Target, phosphoheptose isomerase 1 from the Terrabacteria group: MAIQEHVQSLVERYPVLEVNQSQIEETYHLFMKTIQSGGTIYMCGNGGSYSDGQHIVGELLKSFDKKRELNSRITEKLVSEYAEEGRYLADNLEAGIDSMVLGSQDAFAYAFSNDVDANLVFAQDLLTRGTEKDTLLCLSSSGNSKNVKYAAMIGKMIGMNVILLSGQQQGTIGEYTNCNILVPETETYKIQELHLPIYHCLCLAVEDSLF

Starting nanobody binder, numbered sequentially along the chain: QVQLVESGGGLVQAGGSLRLSCAASGRDVSKDPMGWYRQAPGKQRELVAAIAVGGYTFYGDFVKGRFTISRGNAKNTVYLQMNSLSVEDTAVYYCAAADSIGGVKGLDDPENYAYWGQGTQVTVSS

Predicted starting complex, target first:
């Protein structure tokens, strides 16, 4: 199923998202460019948006709606190295799409918050890991979360793709992005409710294209 | 055991077209990402095109819409249609089957391909 069909299906279920169609498609293409180049998809956000980032990681790292079989060489190598246990690993492990939520290493996050500045945890994590091949998806209902903005600024400086998923306004974060998906809501919980079907659509489309 | 055999190369005038084929044996190409690479004299091997198991295609920047990779349903074969050829496209073209660890990551890196054909020469004359 092509990205256009996935987006059409999304808009049929959520007509208010019609205004976001082109940015959702652009985000898909930026994701695909990162994957093609061997890069990583990073998410950052606070509270419910942090949980949304974790949800996206959970849909990318393993099979979501479609079996993602390991390729033949990995299977052969596992069996060659480990015999029956290798076959068990090969039969049960799945191909994944490399992704991560920034700030997910608690020892680092607590130490940096205490020793330096809590607003810079996401930016520091990204500076250490990020390359120009990668994509950062920023999730911020207001578009103005300082810690997310600093991560977006670092992502732009590195030359990676930077995307904002937000409410009706891009805020200050949107000044540092390649693409802004601005759902037509103003209240945080309603914004996050509309974010969920969008990132499900993206994860389905990416999986369908690759597997 | 596993063999990838390219064909369809040769001499062509600038502006012309060629269709390369890669016939596989000992492996089902529908279950692995497949790629076309090229190597000109004195240069590194570079990605021309790749096709994921799900059918998504991606191309080297130099392709600029001129080439199309596809997979043959019935013949365990991968194709590269090359149009609007120029002298800079002169190279040996290789078919490869990917073996990227953890999925489709890094299909533009030749180190992620486990099986390679012997190559077919494409020569574009001015």
């Amino acid at each position: 199923m092509a990205i256009q069909e996935h987006v059409q299906s999304l808009v049929e279920r959520y007509p208010v998202l019609e205004v976001n169609q082109s940015q959702i498609e652009e985000t898909y293409h930026l994701f695909m460019k990162t994957i093609q180049s061997g890069g990583t998809i990073y998410m950052c956000g606070n509270g419910g948006s942090y949980s949304d980032g974790q949800h996206i990681v959970g849909e990318l790292l393993k099979s979501f709606d479609k079996k993602r079989e390991l390729n033949s060489r990995i299977t052969e190598k596992l069996v060659s190295e480990y015999a029956e246990e290798g076959r068990y690993l090969a039969d049960n492990l799945e191909a994944g799409i490399d992704s991560m939520v920034l700030g997910s290493q608690d020892a680092f996050a607590y130490a940096f918050s205490n020793d330096v500045d809590a607003n810079l945890v996401f930016a520091q994590d990204l500076l250490t890991r990020g390359t120009e091949k990668d994509t950062l998806l920023c999730l911020s209902s207001s578009g103005n979360s300082k810690n997310v903005k600093y991560a977006a600024m670092i992502g732009k400086m590195i030359g990676m793709n930077v995307i904002l998923l937000s409410g009706q306004q891009q805020g200050t974060i949107g000044e540092y992005t390649n693409c802004n998906i601005l759902v037509p809501e103003t209240e945080t919980y309603k914004i996050q409710e509309l974010h969920l079907p969008i990132y499900h659509c993206l994860c389905l489309a990416v999986e369908d294209s690759l597997f | 055991q596993v063999q990838l055999v390219e064909s369809g190369g040769g001499l062509v005038q600038a502006g012309g077209s060629l269709r390369l084929s890669c016939a596989a044996s000992g492996r089902d190409v529908s279950k692995d990402p497949m790629g076309w690479y090229r190597q000109a004299p004195g240069k590194q091997r570079e990605l021309v095109a790749a096709i994921a198991v799900g059918g998504y295609t991606f191309y080297g920047d130099f392709v600029k819409g001129r080439f199309t990779i596809s997979r043959g349903n019935a013949k365990n074969t991968v194709y590269l249609q090359m149009n609007s050829l120029s002298v800079e496209d002169t190279a040996v073209y290789y078919c490869a089957a990917a073996d990227s660890i953890g999925g489709v990551k890094g299909l533009d890196d030749p180190e992620n391909y486990a099986y390679w054909g012997q190559g077919t020469q494409v020569t574009v004359s001015s």

Every structure and every effect on binding described here is a computational prediction, not a measurement.

## Variant 1: positions 56 and 99

Do the binder mutations p.Tyr56Phe and p.Asp99Glu together damage the interface?

Result: Yes, binding is predicted to suffer, and the starting design remains the incumbent, the best so far. Binder Tyr56 rests against target Tyr28, Met32 and Ser209, while binder Asp99 forms a salt bridge with target Arg73. With the tyrosine's hydroxyl removed and the acid lengthened, the binder cannot be placed reliably. Either mutation could be responsible.

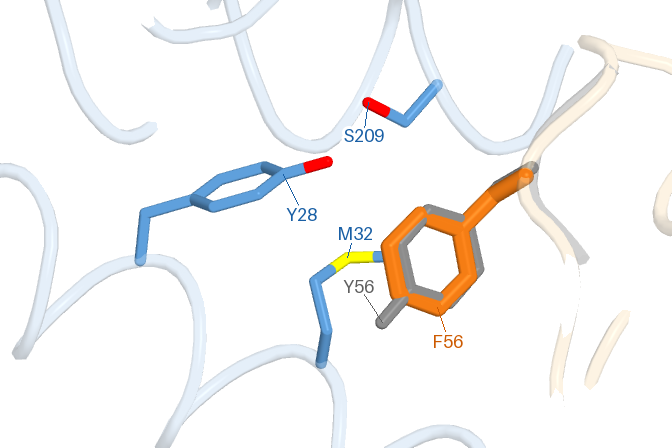
The p.Tyr56Phe site, with the old side chain gray, the new one orange, and target Tyr28, Met32 and Ser209 blue. These views use one predicted model apiece and draw its polar contacts as dashes; only those that persist from model to model count as bonds in the text.

## Variant 2: position 101

If p.Ile101Leu were made, would you call the binder stronger or weaker?

Result: Neither; predicted binding is comparable, and the incumbent stays. Isoleucine and leucine both lie against target Ile74 from this position in the binder's CDR3 loop. They share a size and a nonpolar character, so moving the branch point seems to matter little.

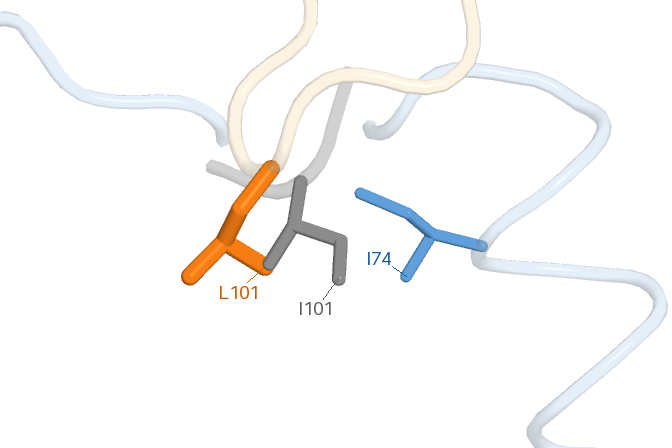
The p.Ile101Leu site beside target Ile74.

## Variant 3: positions 58 and 114

What verdict would you give p.Phe58Gln with p.Ala114Gln?

Result: Unfavourable; computed binding goes down, and the pair is dropped. In the incumbent, binder Phe58 touches target Gln36 and binder Ala114 touches target Arg73. Making both side chains polar may weaken that packing, but the variant yields no dependable complex in which to check.

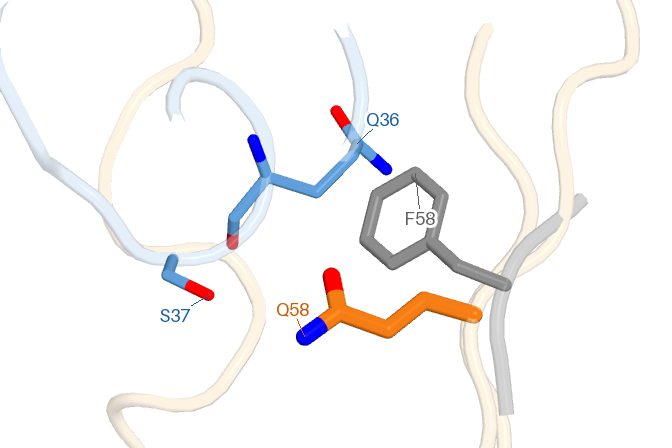
The p.Phe58Gln site with target Gln36 and Ser37.

## Variant 4: position 104

Would the p.Val104Ile variant outcompete the incumbent for the target?

Result: Plausibly not; they are predicted to be evenly matched, so valine stays. The larger side chain keeps its contacts with target Leu210 and Phe211 and also reaches target Ile35 and Ile97. Meanwhile the backbone of binder Ser100 loses a hydrogen bond to target Asn71, which may offset the added packing.

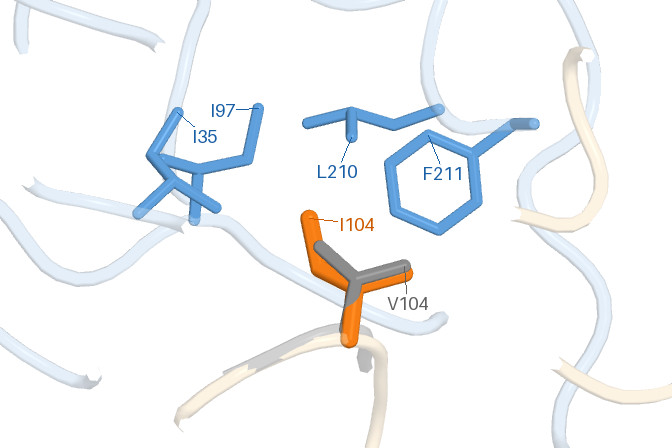
The p.Val104Ile site among target Ile35, Ile97, Leu210 and Phe211.

## Variant 5: position 32

Is p.Asp32Ser a gain or a loss for binding, in your view?

Result: Seemingly a loss, as modelled, and it is not kept. Binder Asp32, in CDR1, hydrogen-bonds to both the side chain and the backbone of target Ser72. Serine is shorter and uncharged, so it may be unable to do the same, though the variant's binding geometry is uncertain.

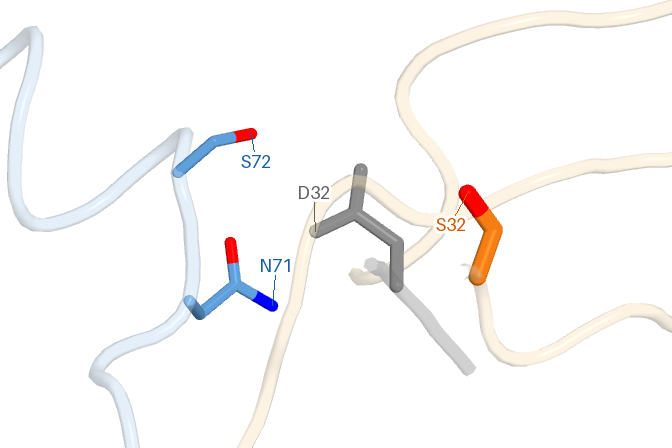
The p.Asp32Ser site with target Asn71 and Ser72.

## Variant 6: positions 27 and 108

Can you tell me whether p.Arg27Lys with p.Asp108Leu harms the interface?

Result: Yes, binding is expected to suffer, and the incumbent stands. Binder Arg27 forms a salt bridge with target Glu76, while binder Asp108 only grazes target Gln36 and Ser37. Lysine keeps the positive charge with less reach, and leucine removes a negative one. No trustworthy arrangement emerges, and the two effects cannot be separated.

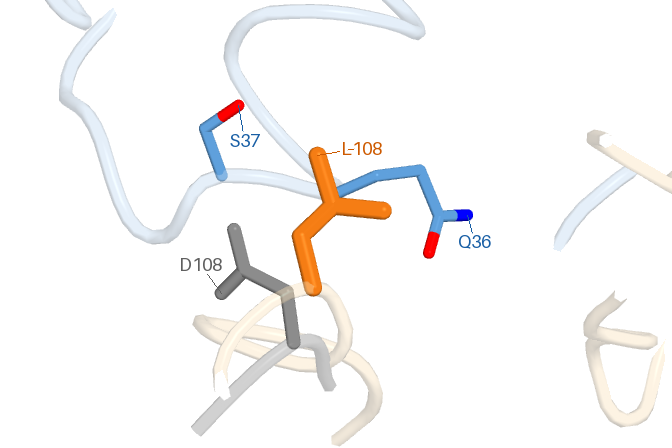
The p.Asp108Leu site with target Gln36 and Ser37.

## Variant 7: positions 98 and 115

Would p.Ala98Tyr with p.Tyr115Glu make a stronger or weaker binder?

Result: Far stronger by prediction, and this variant becomes the incumbent. Binder position 115 trades a hydrogen bond with target Glu76 for a salt bridge with target Arg73. Binder Tyr98, like the alanine before it, only brushes target Asn71. Elsewhere, binder Asp108 gains a backbone hydrogen bond with target Gln36, and binder Tyr56 loses contact with target Tyr28. The new charge pairing may help, but neither mutation can be credited alone.

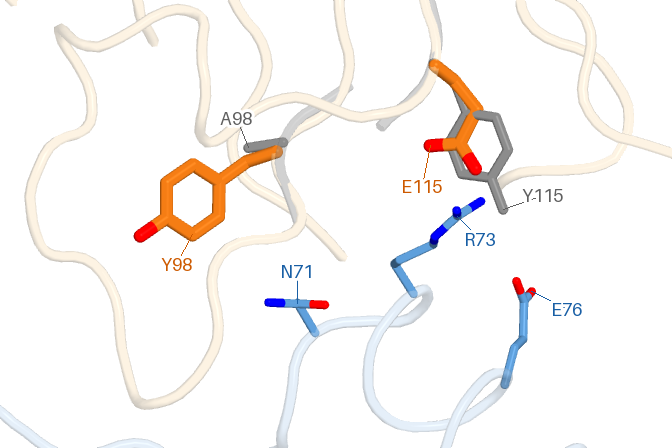
The p.Tyr115Glu and p.Ala98Tyr sites with target Asn71, Arg73 and Glu76.

## Variant 8: positions 53 and 114

How would you judge p.Val53Trp with p.Ala114Gln for binding the target?

Result: Very unfavourable; predicted binding drops sharply, and both are discarded. Where binder Val53 touches target Phe211, tryptophan adds packing and a backbone hydrogen bond with target Leu210. Binder Gln114 meets target Arg73 more fully than alanine does. These added contacts do not explain the loss, although binder Arg27 now lies close to target Arg73, and their positive charges may repel.

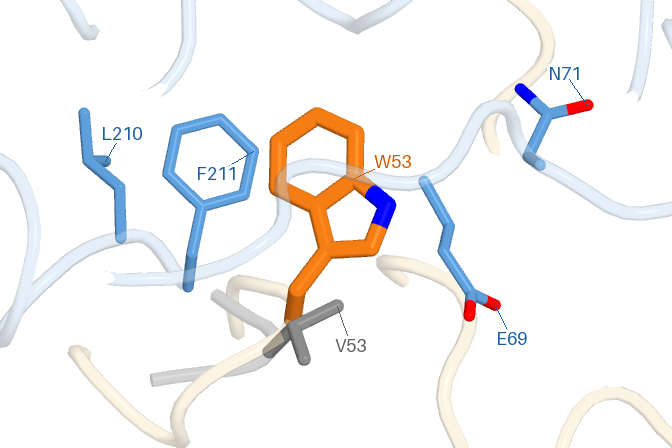
The p.Val53Trp site with target Glu69, Asn71, Leu210 and Phe211.

## Variant 9: position 98

Would the p.Tyr98Pro variant beat the incumbent to the target?

Result: No, it is predicted to lose, so tyrosine stays. A glancing contact with target Asn71 gives way to one with target Arg73, and binder Tyr56 regains target Tyr28. These shifts explain little. Proline restricts the backbone and lacks an amide hydrogen, so it may disturb the shape of CDR3.

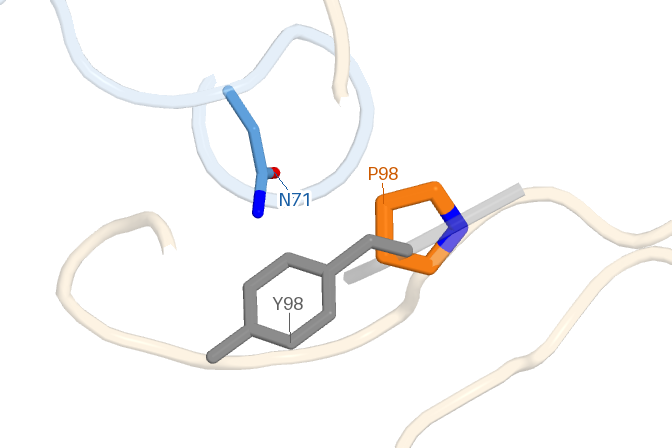
The p.Tyr98Pro site beside target Asn71.

## Variant 10: positions 54 and 104

Would you count p.Gly54Trp with p.Val104Ser as a gain or a loss?

Result: A large predicted loss, and neither is carried forward. Binder Gly54 makes a backbone hydrogen bond with target Leu210, and binder Val104 sits against target Leu210 and Phe211. The variant finds no convincing fit. Tryptophan may crowd the close backbone approach, serine may be too small and polar for this greasy patch, or both.

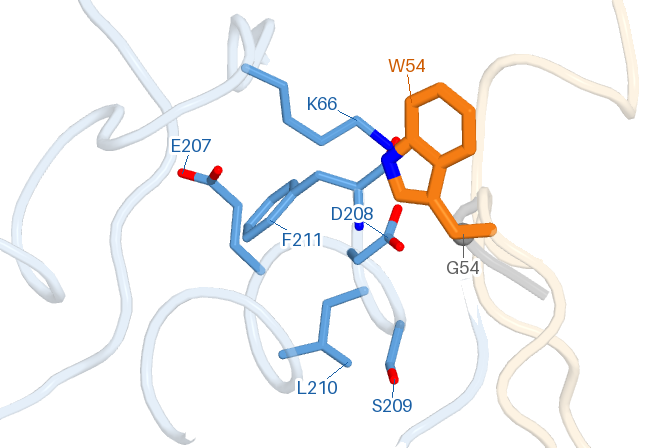
The p.Gly54Trp site, laid onto the earlier design's pose, with target Lys66 and Glu207 through Phe211.

## Variant 11: position 56

Does p.Tyr56Asn damage the interface between binder and target?

Result: Yes, modelled binding suffers badly, and the incumbent holds. Asparagine retains tyrosine's contacts with target Met32 and Ser209, including the backbone hydrogen bond to the latter, and binder Gly106 even gains one with target Gln36. The contacts alone do not account for the drop. A small polar amide perhaps covers the methionine less well than a broad ring.

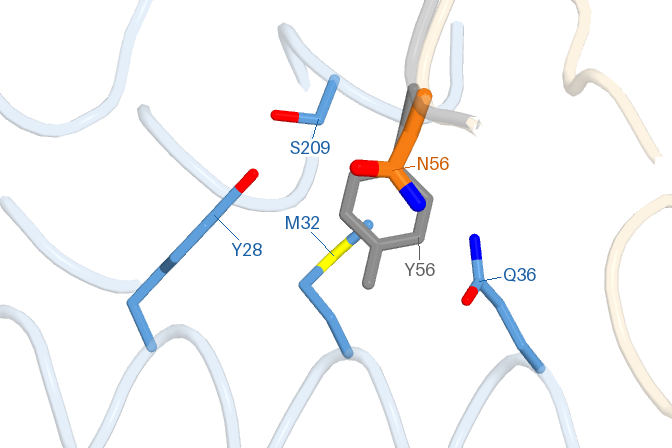
The p.Tyr56Asn site with target Tyr28, Met32, Gln36 and Ser209.

## Variant 12: position 56

If p.Tyr56Leu were made, would you expect a stronger or weaker binder?

Result: Much weaker, according to the prediction, so tyrosine is retained. With leucine replacing the ring that lies against target Met32 and Ser209, the binder has no reliable placement. Taken with the asparagine result, this suggests that the site needs tyrosine's shape or hydroxyl, and that hydrophobicity alone is insufficient.

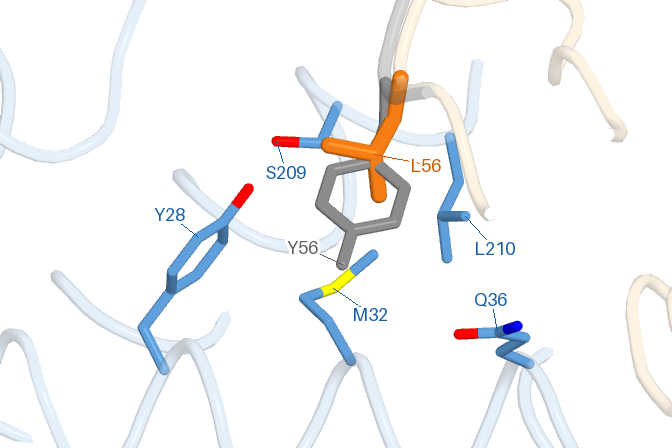
The p.Tyr56Leu site with target Tyr28, Met32, Gln36, Ser209 and Leu210.

## Variant 13: positions 58 and 107

What is your verdict on p.Phe58Leu with p.Leu107Gln?

Result: Strongly unfavourable; computed binding falls a long way, and the pair is set aside. Both positions still meet target Gln36, the first by packing and the second through its backbone. Farther off, binder Ile101 loses target Ile74, while new contacts include a salt bridge from binder Lys31 to target Glu69. Reduced nonpolar packing may outweigh the gains, but each mutation's share is unknown.

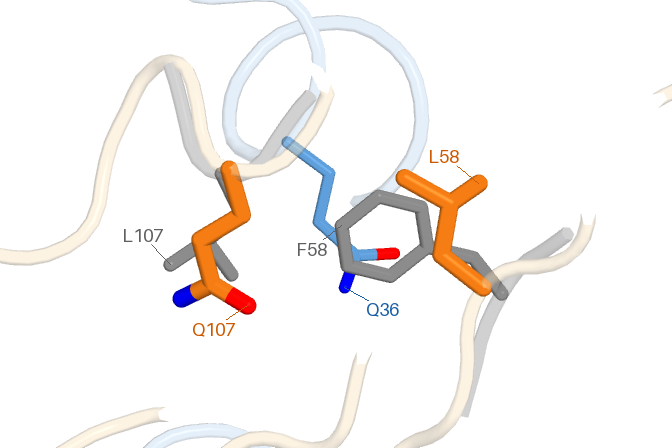
The p.Leu107Gln and p.Phe58Leu sites with target Gln36.

## Variant 14: position 104

Would p.Val104Ile, made in the present incumbent, outcompete it for the target?

Result: Yes, it is predicted to, and it becomes the incumbent. Binder Ile104 keeps the packing against target Leu210 and Phe211 and adds a backbone hydrogen bond with target Gly96. Binder Tyr56 and Phe58 pick up target Tyr28 and Met32 respectively, and binder Gly106 bonds to the backbone of target Gln36. The same mutation is neutral in variant 4, so its benefit appears to depend on the changes at binder positions 98 and 115.

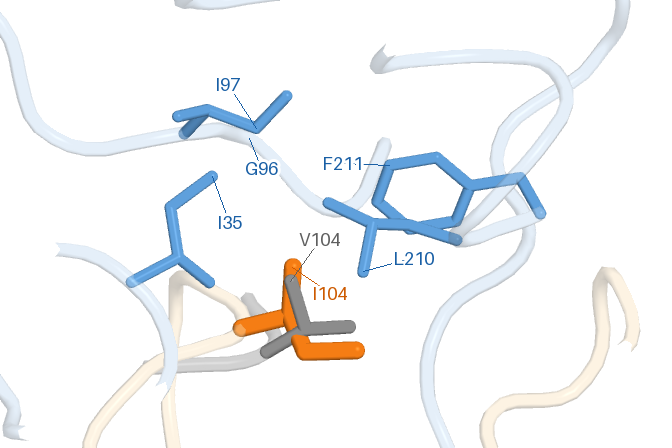
The p.Val104Ile site with target Ile35, Gly96, Ile97, Leu210 and Phe211.

## Variant 15: position 101

In your view, is p.Ile101Trp a gain or a loss for binding?

Result: Seemingly a gain in predicted binding, and the variant takes over as incumbent. Isoleucine reaches only target Ile74, whereas tryptophan spans Ile74, Lys77 and Leu78 on the target helix. Its wide ring probably buries more nonpolar surface, which would also explain why leucine, no larger than isoleucine, makes little difference.

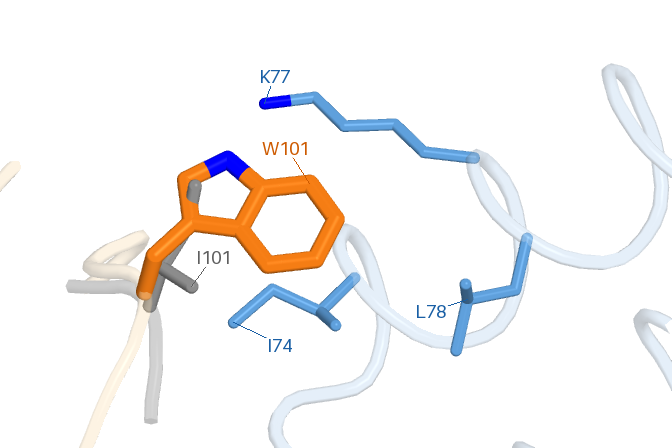
The p.Ile101Trp site with target Ile74, Lys77 and Leu78.

## Variant 16: position 105

Could you tell me whether p.Lys105Ser damages the interface?

Result: Yes, predicted binding suffers, and lysine stays. Binder Lys105 lies against target Gly38 and Asp98 and forms a salt bridge with that aspartate. Serine only skims target Ile35 and Gly38. The loss probably reflects the missing length and positive charge.

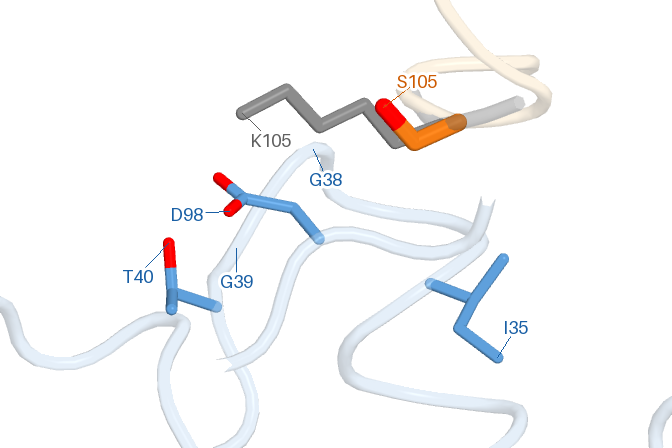
The p.Lys105Ser site with target Ile35, Gly38, Gly39, Thr40 and Asp98.

## Variant 17: position 106

Would you call the binder stronger or weaker after p.Gly106Ser?

Result: Far weaker as modelled, so glycine is kept. Backbone hydrogen bonds from binder Gly106 to target Ile35 and Gln36 give way to a bond from serine to the backbone of target Ser37. Despite some new packing nearby, binder Lys105 loses its packing against target Gly38 and Asp98, and binder Arg27 loses its salt bridge with target Glu76. Even a small side chain here seems to shift how the loop sits.

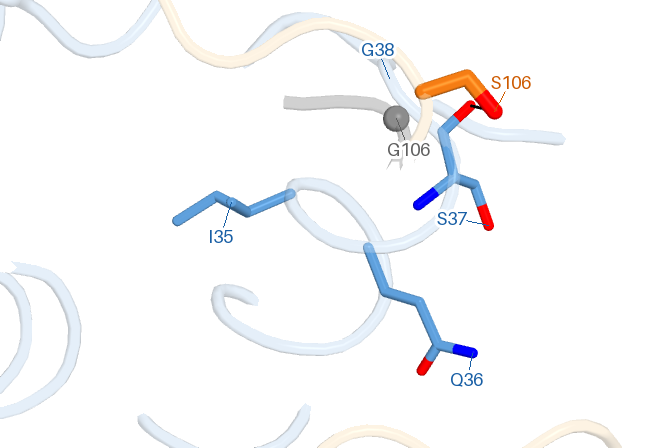
The p.Gly106Ser site with target Ile35, Gln36, Ser37 and Gly38.

## The overall best

Which design comes out on top?

It is variant 15, carrying p.Ala98Tyr, p.Ile101Trp, p.Val104Ile and p.Tyr115Glu. It is predicted to bind far better than the start, and its interface is modelled with confidence.

Final sequence: QVQLVESGGGLVQAGGSLRLSCAASGRDVSKDPMGWYRQAPGKQRELVAAIAVGGYTFYGDFVKGRFTISRGNAKNTVYLQMNSLSVEDTAVYYCAAYDSWGGIKGLDDPENYAEWGQGTQVTVSS

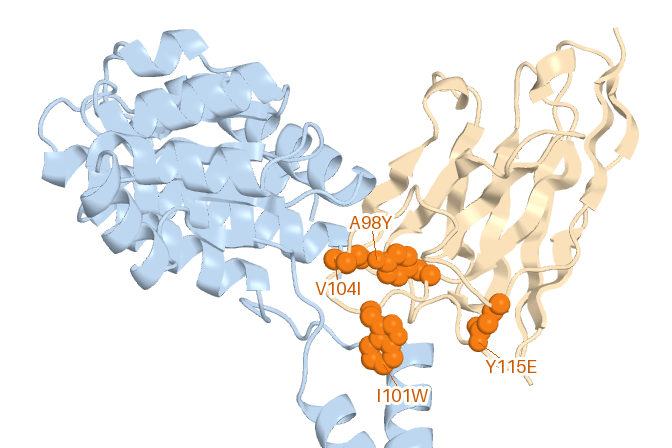
The whole final complex, with the target pale blue, the binder pale orange and the side chains that differ from the start as orange spheres.

## What does this target want from a binder?

The predictions favour ample nonpolar surface at three binder positions: tryptophan at 101 against target Ile74, Lys77 and Leu78; isoleucine at 104 against target Leu210 and Phe211; and tyrosine at 56 against target Tyr28, Met32 and Ser209. Among polar contacts, they favour binder Asp32 beside target Ser72 and binder Lys105 opposite target Asp98. They also favour glycine at binder position 106, where CDR3 runs backbone to backbone with target Ile35 and Gln36.

Binder Tyr98 and Glu115 are favoured as a pair, for uncertain reasons: in the final model, Glu115 lacks its salt bridge to target Arg73 and lies near the like charge of target Glu76. Binder Arg27 and Asp99 supply salt bridges, Gly54 a backbone bond and Phe58 packing. All seem worth keeping, though each is mutated only alongside another residue.

The predictions disfavour asparagine or leucine at binder position 56, proline at 98, and serine at 32, 105 or 106. Nor do they reward extra contacts automatically: they favour added bulk where it covers nonpolar target surface while preserving the backbone bonds and charge pairs around it.